Minibinder variants against ribosomal protein bS6

The site on the small ribosomal subunit protein bS6 from Bacillota posed a mixed chemical problem. Methionines and aromatic rings lay among arginines on its strands, next to a loop rich in nonpolar side chains, so a binder had to cover greasy surface while accommodating charge. Every structure and binding outcome described here came from computation, and none was measured.

Target sequence: MRPYELMYIVRPDIEEEKLTQVIEKFSNLIVKEGGEVTKTDKWGKRKLAYVINDKWSEGFYTLVHFNGQPEVVNELDRVMKLTEDVVRHMITRIEE

Starting minibinder, 88 residues: NLKVEELSEEEKEELLEKIDTLLHVLIVMKEKGEPPEKRLARNLSYLELMKMFLKYAKEVAKKAKDPEIKKKAEKIIEKAKKLIKKNQ

Here is the predicted structure of the unmutated complex.
């Protein structure tokens, strides 16, 4: 298992209950695929560095640290690409 | 080193999306006072990282064959240049 960091941005007009469900969805997916979530940090709604999709000037930033095999990363990346509420996402490997 | 010319058109577009995301993340990390080397595993400043992303976006703009990918790259180049100027 290797440590990874997931950062993602959710559209700003999402309902708070739905945002919670989205965050839980990805945490559950990591565990389902054999990974372990070690930290979830909700950075909250923040101004974006610039407008995304000619539409969004704000977004909810969430940071997730997790341990897993590469197959966890691949499945997470795939599902996030299909989740319309997620405006941007990125998974990076944490180096020691 | 990443060689942009070896990427497929789809991979070039994915690189642009990653660069776009990284530019947003870097601004938030700077706002929170977090050093970039802790999260990106590199000994580079925020400015140096933004300049590196600008370089890759310029290479995509130059090497891409799909005009929509070229257009996306040019938008990211413009945004990155503004962020770099703002943060010097």
């Amino acid at each position: 298992m290797r440590p990874y960091e997931l950062m993602y941005i959710v559209r700003p007009d999402i309902e708070e209950e739905k945002l919670t469900q989205v965050i839980e969805k990805f945490s559950n997916l990591i565990v389902k695929e054999g990974g372990e979530v070690t930290k979830t940090d909700k950075w909250g709604k923040r101004k974006l560095a610039y407008v995304i999709n000619d539409k969004w000037s704000e977004g909810f930033y969430t940071l997730v640290h997790f341990n897993g095999q590469p197959e966890v990363v691949n499945e997470l990346d795939r599902v996030m690409k299909l989740t319309e509420d997620v405006v941007r996402h990125m998974i990076t490997r944490i180096e020691e | 080193n990443l060689k942009v010319e070896e990427l497929s058109e789809e991979e070039k577009e994915e690189l642009l999306e990653k660069i776009d995301t990284l530019l947003h993340v870097l601004i938030v990390m700077k706002e929170k006072g977090e050093p970039p080397e802790k999260r990106l595993a590199r000994n580079l400043s925020y400015l140096e990282l933004m300049k590196m992303f600008l370089k890759y976006a310029k290479e995509v703009a130059k090497k891409a064959k799909d005009p929509e990918i070229k257009k996306k790259a040019e938008k990211i180049i413009e945004k990155a240049k503004k962020l770099i100027k703002k943060n010097q």

The binder's first helix supplied most of the interface, with support from its third helix and a loop. Below, target residues are labelled as such, and all others belong to the binder. Each variant was made from and compared with the baseline, meaning the best design so far, initially the starting sequence.

L23->R/L83->Y replaced leucines facing the target loop: L23 in the first helix touched target Y50, and L83 in the third touched target A49 and Y50. Predicted binding was weaker, and the binder could not be placed reliably. Charge or extra bulk may have suited this nonpolar contact poorly, but the edits were not separated.

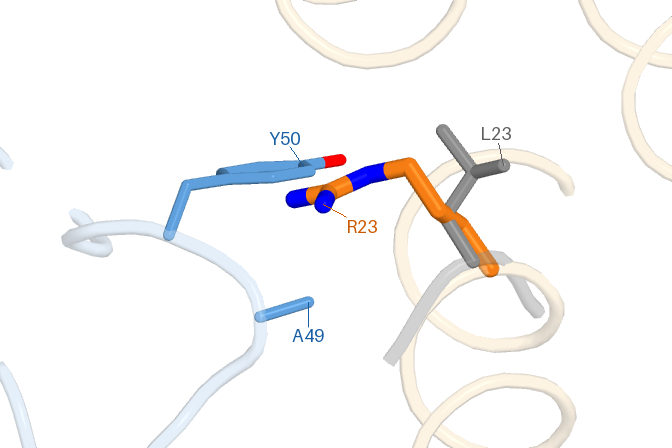
L23->R near target A49 and Y50, overlaid on the baseline pose, with the old side chain gray, the new one orange and target residues blue. Here and below, any dashes link polar atoms that lie close in one sampled model; the description keeps to bonds found in a majority of the models.

In D20->M/L22->M, the original aspartate lay against target Y50, hydrogen-bonded to it and formed a salt bridge with target R88, while L22 touched target M90. The predicted effect was strongly negative, with no dependable binding geometry. Methionine cannot reproduce a carboxylate's polar bonds, which offered a likely explanation, though position 22 may have contributed.

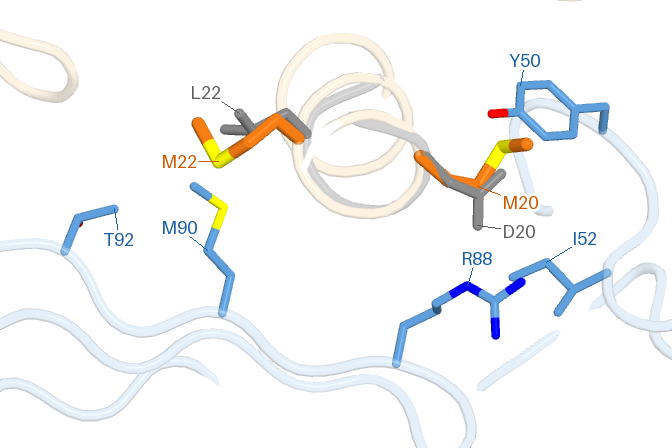
D20->M/L22->M on the baseline pose, with target Y50, R88 and M90.

K18->L/V28->M changed a first-helix lysine that had no steady partner and a valine nestled against target W43, R46 and Y61. The pair was predicted to be highly deleterious. The complex was too uncertain to read contacts from, leaving open whether methionine fitted badly or the lysine mattered indirectly.

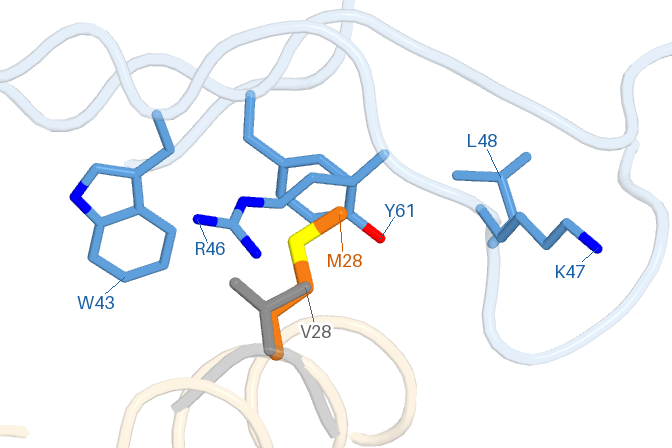
V28->M on the baseline pose, among target W43, R46 and Y61.

L23->E/K32->T altered the leucine beside target Y50 and a first-helix lysine that rested on target W43, close to the like charge of target R46. Predicted binding was much weaker, and no trustworthy arrangement emerged. Any relief of repulsion was apparently outweighed, perhaps by lost nonpolar contact with the aromatic rings.

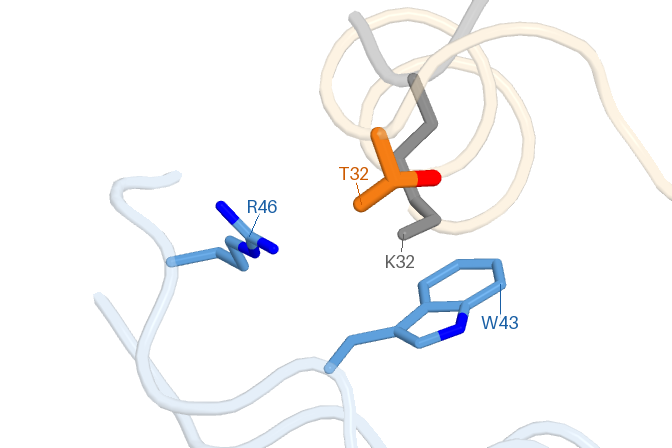
K32->T beside target W43 and R46.

D20->S changed only the aspartate that linked target Y50 and R88. The predicted effect was large and negative, leaving the binder's position unresolved. Serine is shorter and uncharged, so the result suggested that an acid able to reach these target residues was important.

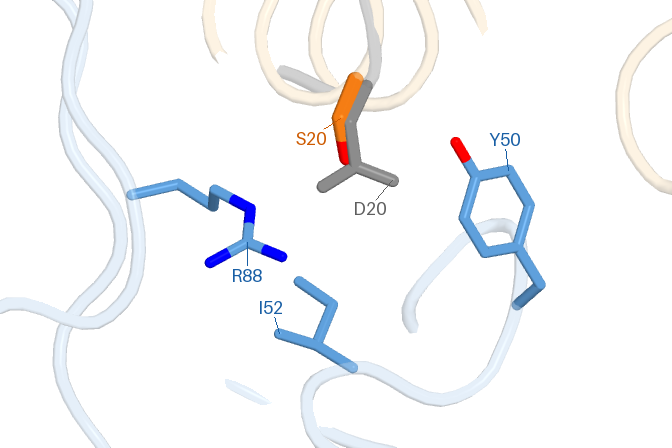
D20->S on the baseline pose, with target Y50, I52 and R88.

L22->R exchanged the first-helix leucine that touched target M90. Predicted binding was much stronger, and this variant became the baseline. R22 still lay against target M90, presumably through the nonpolar part of its side chain. No new salt bridge appeared, and the contacts did not explain the size of the gain.

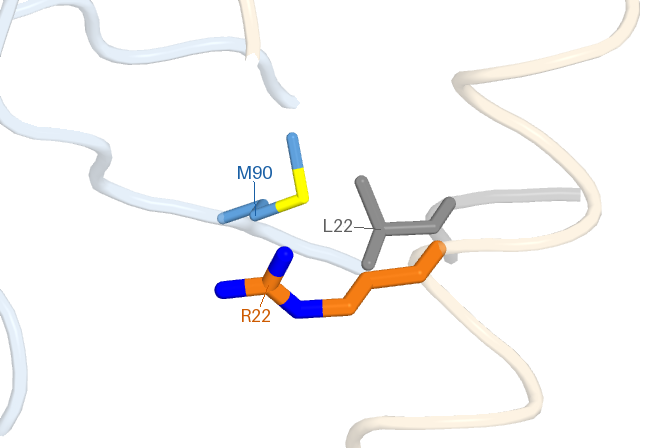
L22->R next to target M90.

H24->Q/K79->G involved a first-helix histidine that contacted target L48, A49, Y50 and I52 and hydrogen-bonded to the backbone of target A49, plus a third-helix lysine lying against target Y50. The modelled interface deteriorated. Q24 made hydrogen bonds with target A49, Y50 and Y61, all involving backbone atoms, but its close packing shrank to target L48 and A49. G79 only grazed target Y50, and K75 gained a salt bridge to target D54. The added polar bonds may not have repaid the lost packing.

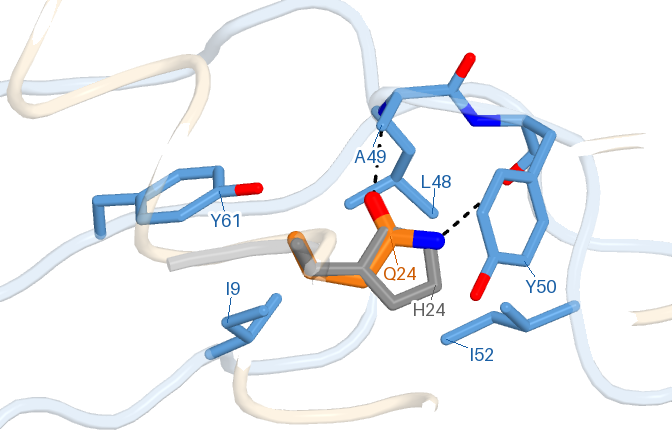
H24->Q with target L48, A49, Y50, I52 and Y61.

L40->F/K79->G combined the same removal of the lysine at target Y50 with an edit to a loop leucine that scarcely reached target M90. The combination was predicted to be beneficial, and both edits joined R22 in the baseline. F40 settled against target M90, while G79 kept little contact with target Y50. E17 gained a salt bridge to target R88, the H24 hydrogen bond moved from the backbone of target A49 to that of target Y50, and I27 left target A49. Better coverage of the methionine by an aromatic ring was a plausible cause, although that edit was not tested alone.

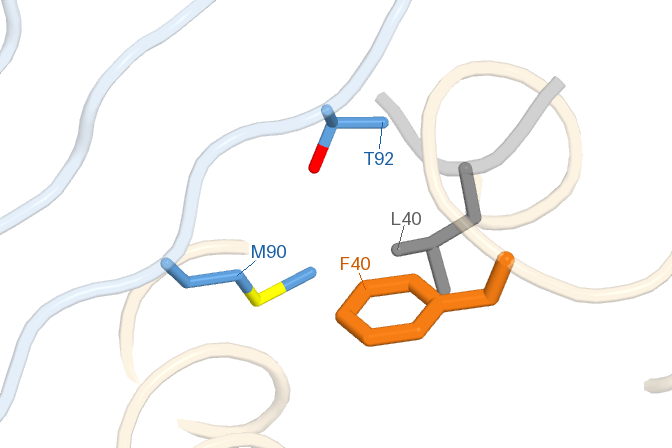
L40->F near target M90 and T92.

H24->W enlarged the histidine that fitted against target L48, A49, Y50 and I52 and now hydrogen-bonded with target Y50 and Y61. Predicted binding became far weaker, without a credible docked structure. The indole was probably too large for this space, or unable to preserve the hydrogen-bond geometry.

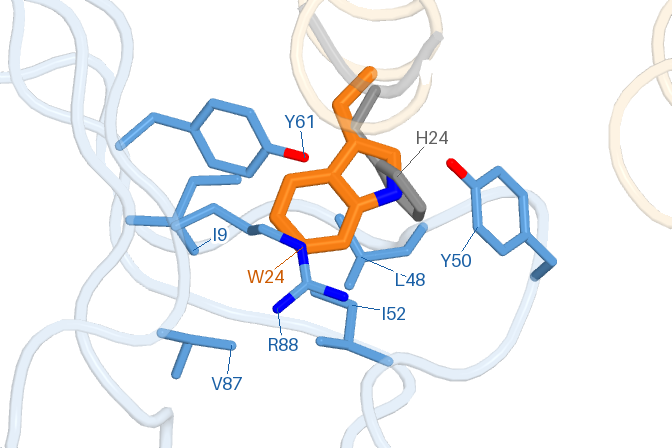
H24->W amid target L48, Y50, I52 and Y61.

K32->R/L83->I made conservative changes to the lysine on target W43 and the leucine on target A49 and Y50. The predicted effect was negative. R32 kept the tryptophan contact and added a salt bridge to target D41, but I83 only brushed the target loop. Among other shifts, M29 lost target W43 and H24 lost its bond with target Y61, while I27 regained target A49 and K38 formed a backbone hydrogen bond with target E95. Looser packing by the branched isoleucine may have outweighed the gains.

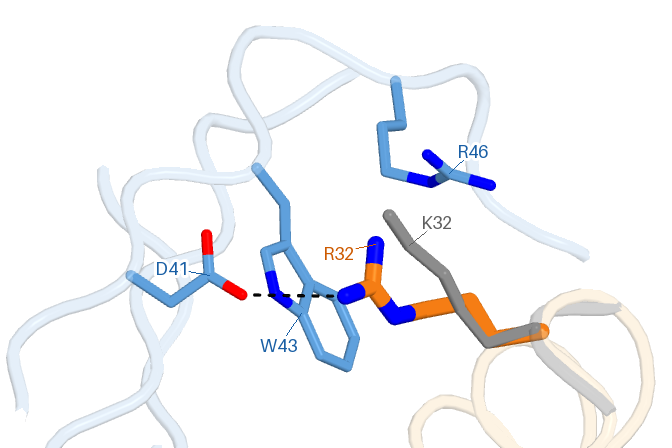
K32->R with target D41, W43 and R46.

L23->F/A80->V added bulk around target Y50, which L23 contacted and A80, in the third helix, hardly reached. The modelled interface deteriorated sharply. F23 still met target Y50, V80 had no persistent target contact, and H24 lost its bond with target Y61. Crowding between the binder's helices was possible, but the contacts gave no clear cause.

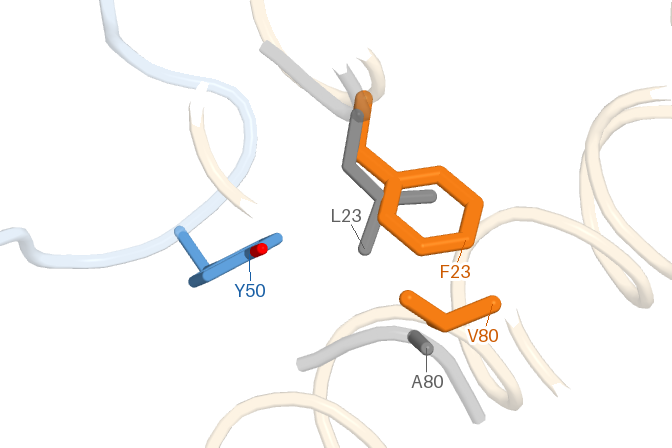
L23->F/A80->V around target Y50.

E17->K/V28->S reversed the charge of the first-helix glutamate paired with target R88 and put a polar group in place of the valine against target W43 and Y61. Together they were predicted to be strongly deleterious. K17 sat near the positive charge of target R88. S28 still touched both rings and hydrogen-bonded to target Y61, whose bond with H24 disappeared. Charge repulsion and reduced nonpolar burial were both plausible costs.

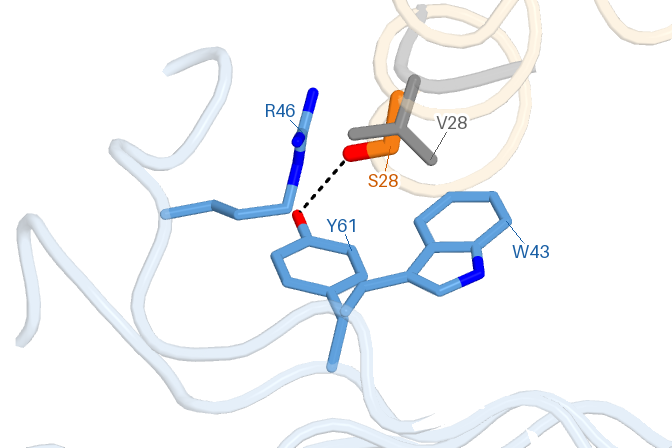
V28->S beside target W43, R46 and Y61.

L23->F/I76->V again replaced the leucine on target Y50, this time also shortening a third-helix isoleucine at the fringe of that ring. The pair was predicted to be neutral, and the baseline stayed. F23 maintained the tyrosine contact and V76 remained marginal, while contacts elsewhere were both gained and lost. Phenylalanine therefore seemed tolerable here, pointing to A80->V, alone or combined with F23, as the earlier difficulty.

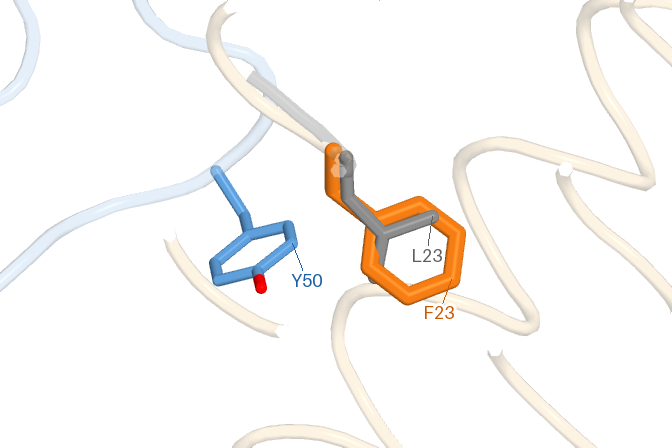
L23->F alongside target Y50.

D20->E/V28->L lengthened both the acid bound to target Y50 and R88 and the aliphatic residue on target W43 and Y61. The modelled interface improved, and both edits were carried forward. E20 preserved the hydrogen bond and salt bridge while also reaching target I52, and L28 extended its contacts to target M7 and R46. I27 returned to target A49, although E17 lost its salt bridge and H24 its bond with target Y61. Extra reach with unchanged chemistry probably filled the site better, but neither edit could be credited separately.

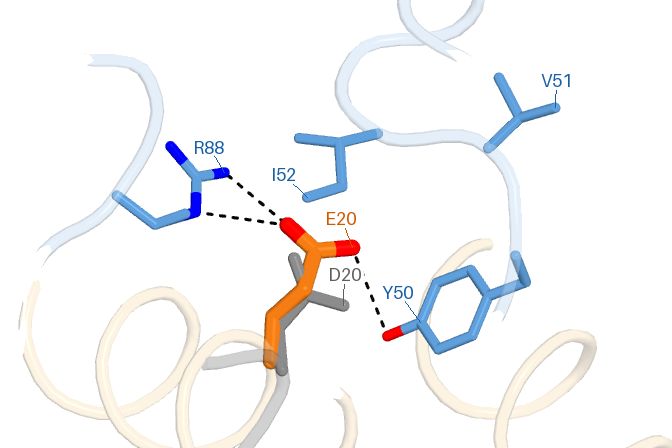
D20->E with target Y50, V51, I52 and R88.

T21->Y/K32->W put aromatic rings in place of the first-helix threonine against target R88 and H89 and the lysine against target W43. Predicted binding was far weaker, and the binding mode was uncertain. One or both rings may have exceeded the available room.

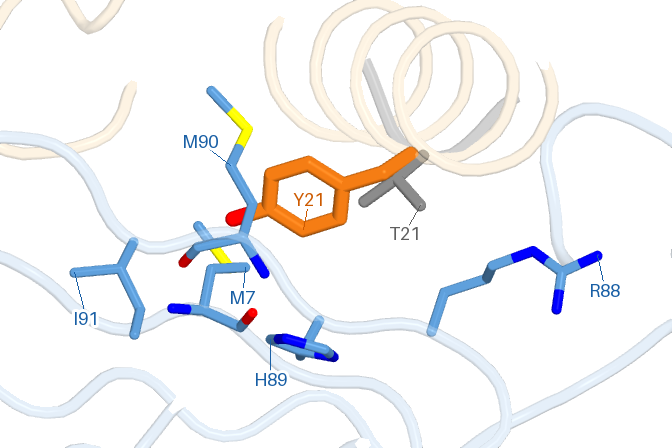
T21->Y on the baseline pose, near target M7, R88, H89 and M90.

L28->Y/I76->L changed the leucine contacting target M7, W43, R46 and Y61, along with the isoleucine at the edge of target Y50. The predicted effect was strongly negative, and no reliable complex formed in the model. A rigid, polar-tipped tyrosine may have overfilled a space that accepted valine and leucine, though an effect of L76 could not be excluded.

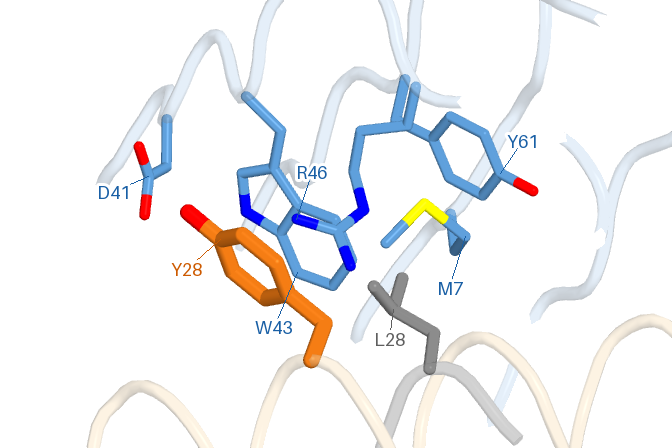
L28->Y among target M7, W43, R46 and Y61.

The best design overall carried D20->E/L22->R/V28->L/L40->F/K79->G. Its predicted binding was much stronger than that of the start, and its interface was modelled with confidence.

Final sequence: NLKVEELSEEEKEELLEKIETRLHVLILMKEKGEPPEKRFARNLSYLELMKMFLKYAKEVAKKAKDPEIKKKAEKIIEGAKKLIKKNQ

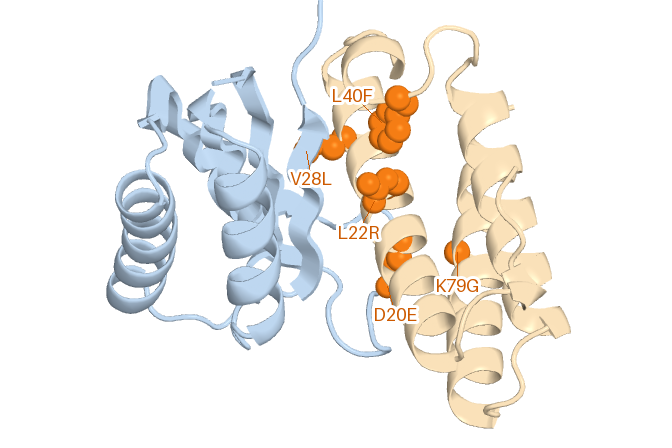
The whole final complex, with the target pale blue, the binder pale orange and side chains that differ from the start as orange spheres.

For this target, the predictions favored a first helix with an acid at position 20 to engage target Y50 and R88, histidine at 24 against the target loop, and a medium-sized aliphatic residue at 28 beside target W43 and Y61. At target M90 they favored arginine at 22, the only gain traced to a single edit, and phenylalanine at 40, which came with glycine at 79. Nonpolar residues at 23 and 83, both leucines in the best design, covered target Y50, while T21 and K32 were retained. Around this core, E14, E31, R39 and K75 formed salt bridges with target K81, R46, E5 and D54 respectively, though none was tested by an edit.

The clearest changes to avoid, according to the predictions, were removing the acid at 20 and placing tryptophan at 24. Paired edits also argued, less firmly, against charge at 23, lysine at 17, valine at 80, methionine or serine at 28, and large aromatic rings at 21, 28 or 32. Added hydrogen bonds or salt bridges did not ensure stronger predicted binding when packing against the target loop was lost.